# Reshaping a nanobody against the toxin RelE

One phenylalanine stands apart at this site on the addiction module toxin RelE from Candidatus Kaiserbacteria: it sits in a loop, while the rest of the site lies on helices and strands. The binder is a 113-residue nanobody, numbered sequentially rather than by an antibody scheme. All structures and effects described here are model predictions, plausible but untested.

Target: MYSIVSSHRFSRSLKKIQTSGTFSTSAASNFELIVICLKRGQAVLTTRRDHALASDMSAYRECHIKGDLLLVYRRFDSELIIELVDIGTHAQIFG

Starting nanobody: EVQLVESGGGVVQPGGSLRLSCVASRIIPLIGSIAWYRQTPGNQRDWLATITIEGNKDYADSVKGRFTVSRDNAKNTVYLQMNSLRPEDTALYYCRDYVFDYWGQGTLVTVSS

Mutations are always in the binder. Each variant is compared with the parent sequence, the best design up to that point.

## 1. I28->N

I28, in CDR1, only grazes target S11 and L14. After I28->N, the binder is predicted to hold on more tightly, and this variant becomes the parent. Asparagine hydrogen-bonds to target S6 and S11, while the backbone of binder R26 and I27 bonds to target K15. The amide probably suits these serine hydroxyls better than a hydrocarbon does.

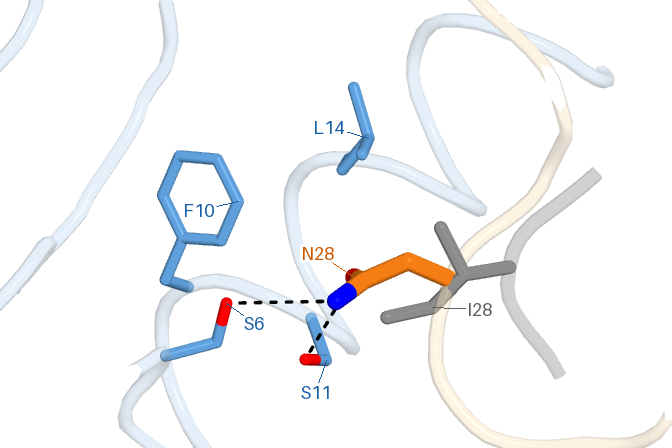
I28->N beside target S6, F10, S11 and L14, with the old side chain gray, the new one orange and target residues blue. These views use one predicted model apiece and draw its polar contacts as dashes; the text counts only contacts that most of the models share.

## 2. I31->P

I31, in CDR1, rests against target L14, F23 (the loop phenylalanine) and F31. Under I31->P, predicted affinity goes down. Proline only brushes this hydrophobic patch, and the bonds to target K15 and S6 disappear, suggesting that its rigid ring shifts the loop.

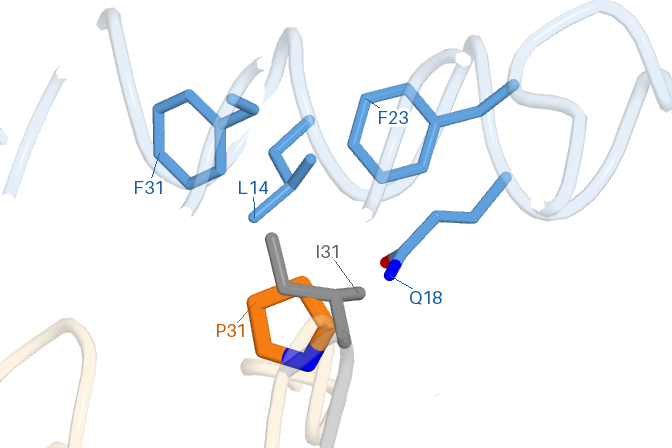
I31->P with target L14, Q18, F23 and F31.

## 3. N28->D and I31->Y

N28 bonds to the two target serines, and I31 covers the hydrophobic patch. With N28->D and I31->Y together, modelled binding seems far weaker than the parent's. No reliable placement emerges. The new charge or the bulky ring could be responsible; their effects cannot be separated.

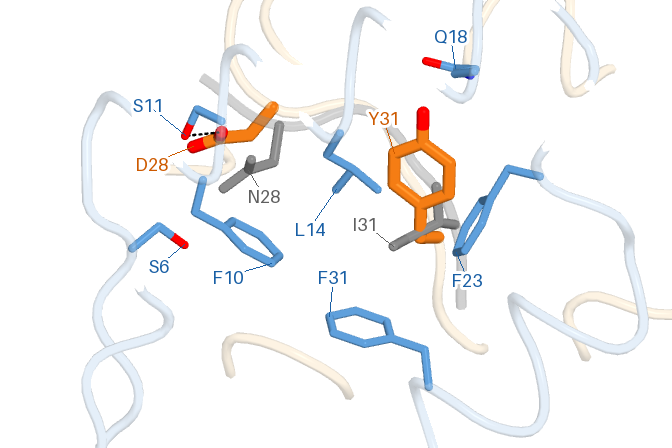
N28->D and I31->Y with target S6, S11, L14, F23 and F31.

## 4. P29->R

P29, in CDR1, lies against target L14 and Q18. The P29->R variant is judged far worse in predicted binding. Arginine hardly reaches Q18, and the bonds to target K15 and S6 vanish. This arrangement of CDR1 may depend on proline's stiffness.

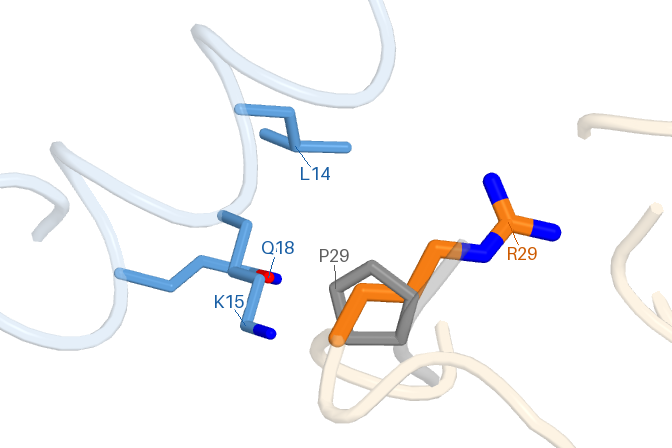
P29->R with target L14, K15 and Q18.

## 5. F100->N

F100, in CDR3, nestles against target F10 and L84. With F100->N, computed engagement of the target wanes sharply. The binder cannot be placed with confidence, probably because a small polar amide is a poor partner for these hydrophobic residues.

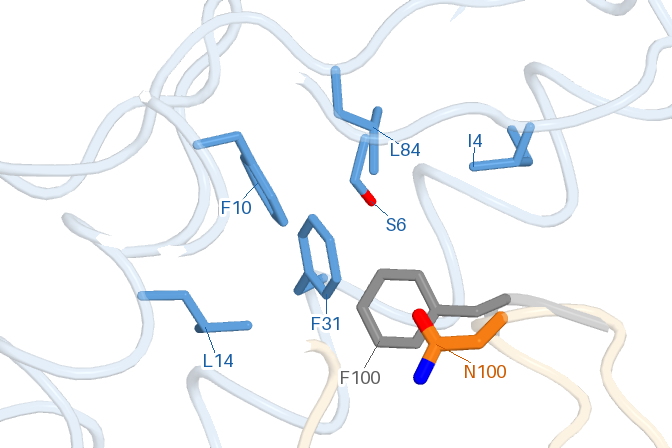
F100->N, overlaid on the parent's pose, with target I4, F10, F31 and L84.

## 6. D101->S

D101, in CDR3, forms a salt bridge with target K39. The predicted outcome of D101->S is a large loss of binding. The model finds no dependable complex. Neutral serine cannot replace the charge pairing, which likely anchors CDR3.

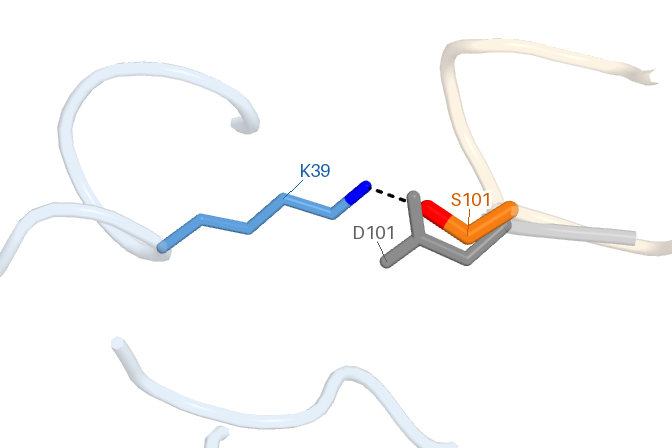
D101->S with target K39.

## 7. L30->I

L30, in CDR1, makes only glancing contact with target Q18. After L30->I, the binder is expected to hold on about as tightly, so the parent stays. Isoleucine is just as peripheral, which probably explains the tolerance.

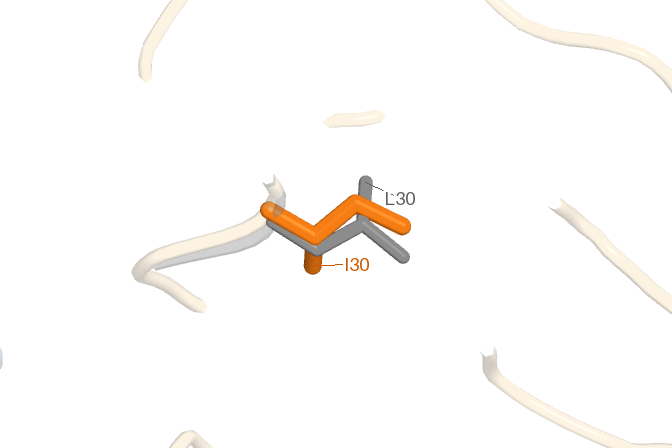
L30->I, with no target residue close enough to draw.

## 8. I31->P and Y98->N

I31 sits on target L14, F23 and F31, while Y98, in CDR3, bonds through its backbone to target K39. Under I31->P and Y98->N, predicted affinity goes up, and both are carried forward.

N98 keeps the backbone bond, and P31 touches the target only lightly. CDR1 loses its bonds to target K15 and S6, but the backbone of binder P29 now bonds to target Q18, and binder F100 reaches target F31. Since I31->P alone was unfavorable, Y98->N appears to make the difference in this pairing, though its own contacts do not show why.

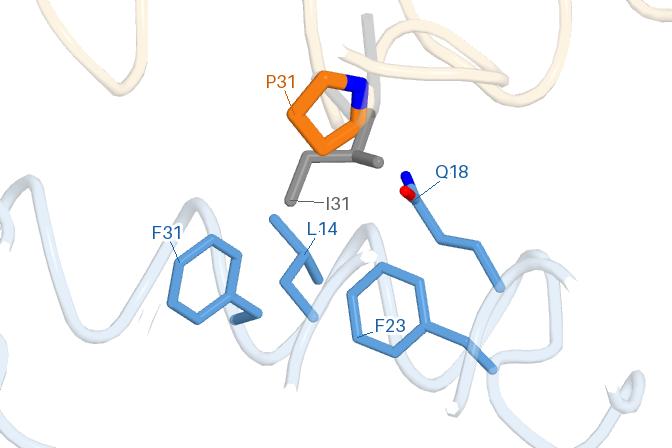
I31->P, one of the two mutations, with target L14, Q18, F23 and F31.

## 9. P29->Q

P29 now leans on target Q18 and bonds to it through the backbone. Modelled binding strength for P29->Q seems level with the parent, which is retained. Glutamine preserves both interactions, and binder N28 gains a bond to target T19. Proline seems dispensable in this arrangement.

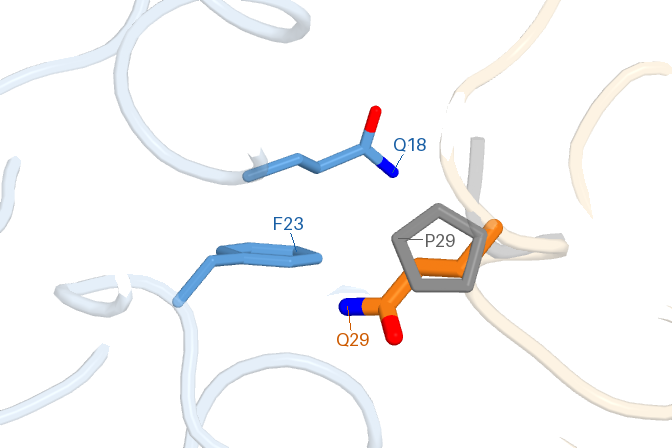
P29->Q with target Q18 and F23.

## 10. N28->L

N28 has lost its serine partners and merely skims target Q18. The N28->L variant is judged better in predicted binding and becomes the parent. Leucine lies along target K15 and Q18, binder R26 bonds to Q18, and binder P31 settles onto target F23. With the loop rearranged, a nonpolar group probably suits the carbon stems of lysine and glutamine better than an unpaired amide.

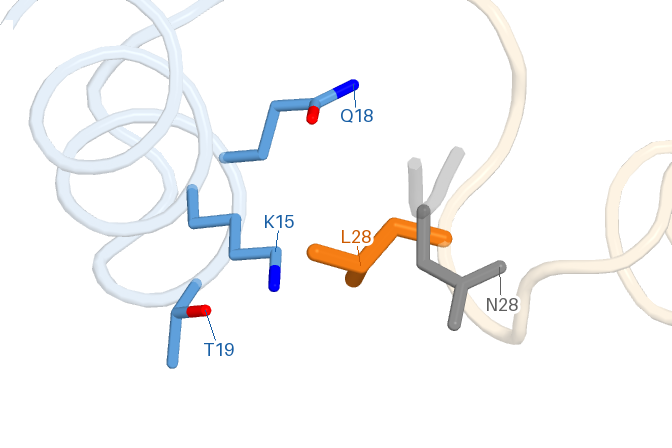
N28->L with target K15, Q18 and T19.

## 11. G32->E

Binder G32, in CDR1, is in faint contact with target E32. With G32->E, predicted engagement falls steeply. No trustworthy pose remains. Two facing carboxylates would repel, and there may be little room for a side chain.

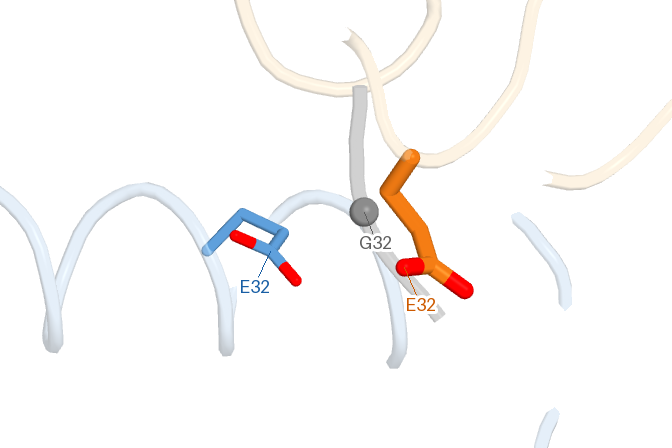
G32->E with target E32.

## 12. P31->N

P31 now sits against target F23 and F31. The computed outcome of P31->N is a loss of binding. Asparagine retains only F23, and two CDR1 bonds to target Q18 disappear. A polar group likely fits this aromatic patch poorly.

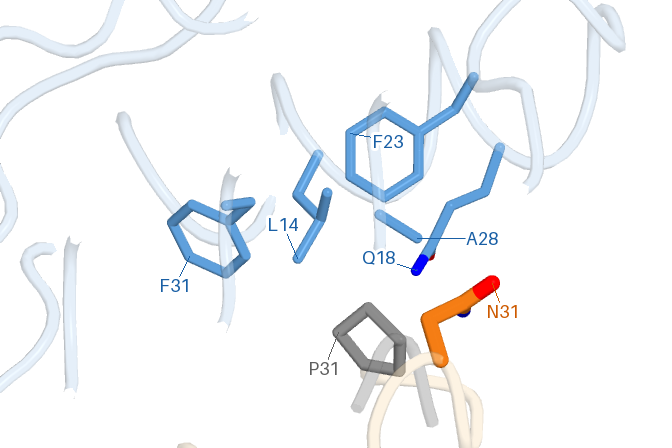
P31->N with target Q18, F23 and F31.

## 13. P29->R

P29 now contributes just its backbone bond to target Q18. After P29->R, the binder is predicted to hold on more tightly, giving a new parent. Arginine keeps that bond, and binder I53 regains contact with target A28 and S29. The arginine side chain makes no clear contact that explains the gain. This mutation was very costly in variant 4, perhaps because the loop then had bonds to target K15 and S6 to lose.

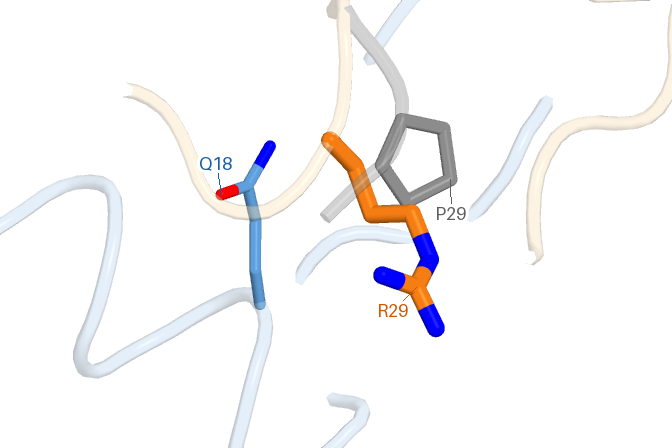
P29->R with target Q18.

## 14. N98->H

N98 bonds through its backbone to target K39. Under N98->H, predicted affinity drops steeply. That bond survives, so the contacts leave the loss unexplained. Together with the tyrosine comparison, it hints that rings are unwelcome here.

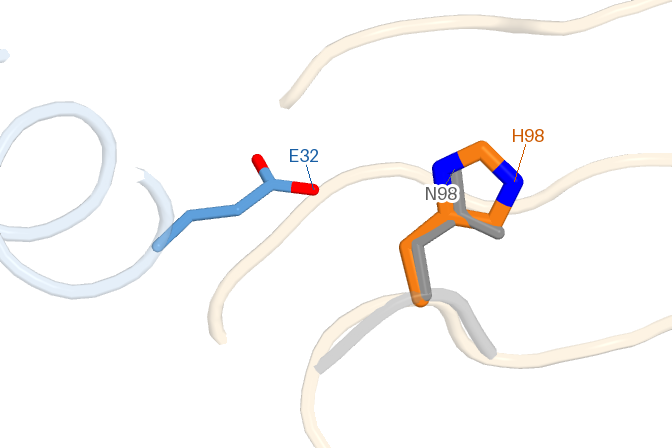
N98->H with target E32.

## 15. F100->L

F100 still rests on target F10 and L84. Modelled binding strength for F100->L seems far below the parent's. Leucine touches target F10 and F31 but misses L84, and binder P31, I53 and E54 each lose a contact. Hydrophobicity alone appears insufficient; the ring's size and shape probably matter.

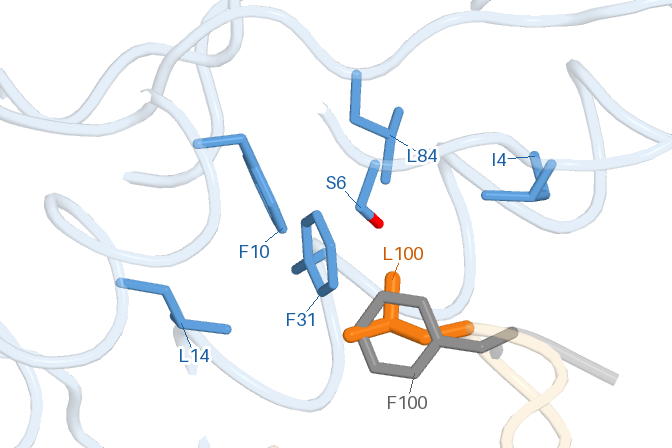
F100->L with target I4, F10, F31 and L84.

## 16. L28->W

L28 lies across target K15, Q18 and T19. The L28->W variant is judged about equivalent in predicted binding, and leucine stays. Tryptophan covers the same residues, while contacts with target T25 and L84 slip elsewhere. The extra bulk seems to fit without adding anything.

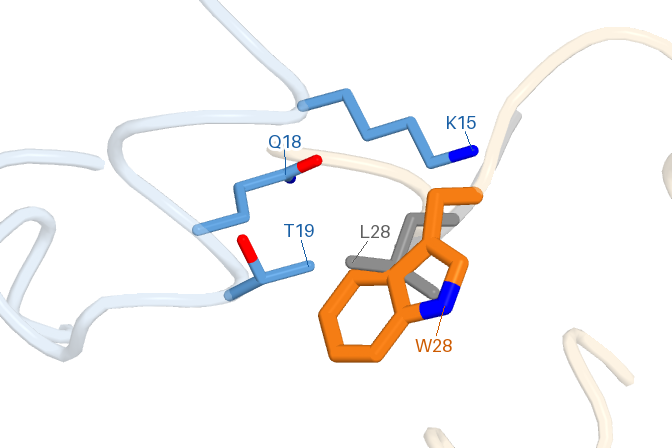
L28->W with target K15, Q18 and T19.

## 17. I53->E

I53, in CDR2, presses against target T25, A28 and S29. With I53->E, computed engagement weakens greatly. The binder's position becomes uncertain, plausibly because a carboxylate is costly to bury against these small, uncharged helix residues.

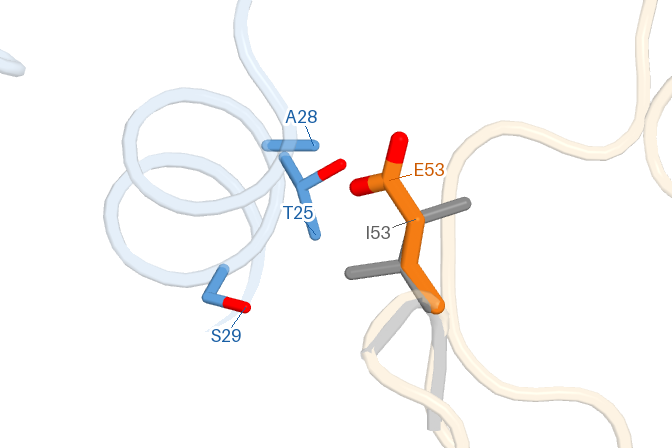
I53->E, overlaid on the parent's pose, with target T25, A28 and S29.

## The final design

Variant 13 is the best overall, carrying I28->L, P29->R, I31->P and Y98->N. Its interface is modelled with confidence, and its predicted binding is far better than the starting nanobody's.

Final nanobody: EVQLVESGGGVVQPGGSLRLSCVASRILRLPGSIAWYRQTPGNQRDWLATITIEGNKDYADSVKGRFTVSRDNAKNTVYLQMNSLRPEDTALYYCRDNVFDYWGQGTLVTVSS

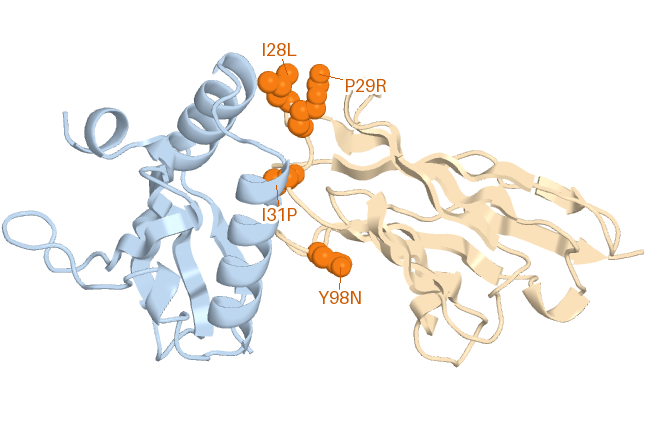
The final complex, with the target pale blue, the binder pale orange and side chains that differ from the start as orange spheres.

## What this target wants

In CDR3, the predictions favor phenylalanine at binder position 100 against target F10 and L84, and an acid at 101 facing target K39. Position 98 does better with asparagine than with tyrosine or histidine.

In CDR1, they favor leucine or tryptophan at 28 along target K15, Q18 and T19, and a compact nonpolar residue at 31 against target F23 and F31. Proline at 31 and arginine at 29 are favored only alongside other mutations, so each needs judging in context.

In CDR2, isoleucine at 53 suits the helix around target A28. Binder S33 and E54 supply hydrogen bonds to target E32 and S29, respectively, and binder V99 adds hydrophobic contact, though these three were never varied.

The predictions argue against glutamate at binder positions 32 and 53, asparagine at 31, a smaller side chain at 100, and giving up the salt bridge to target K39.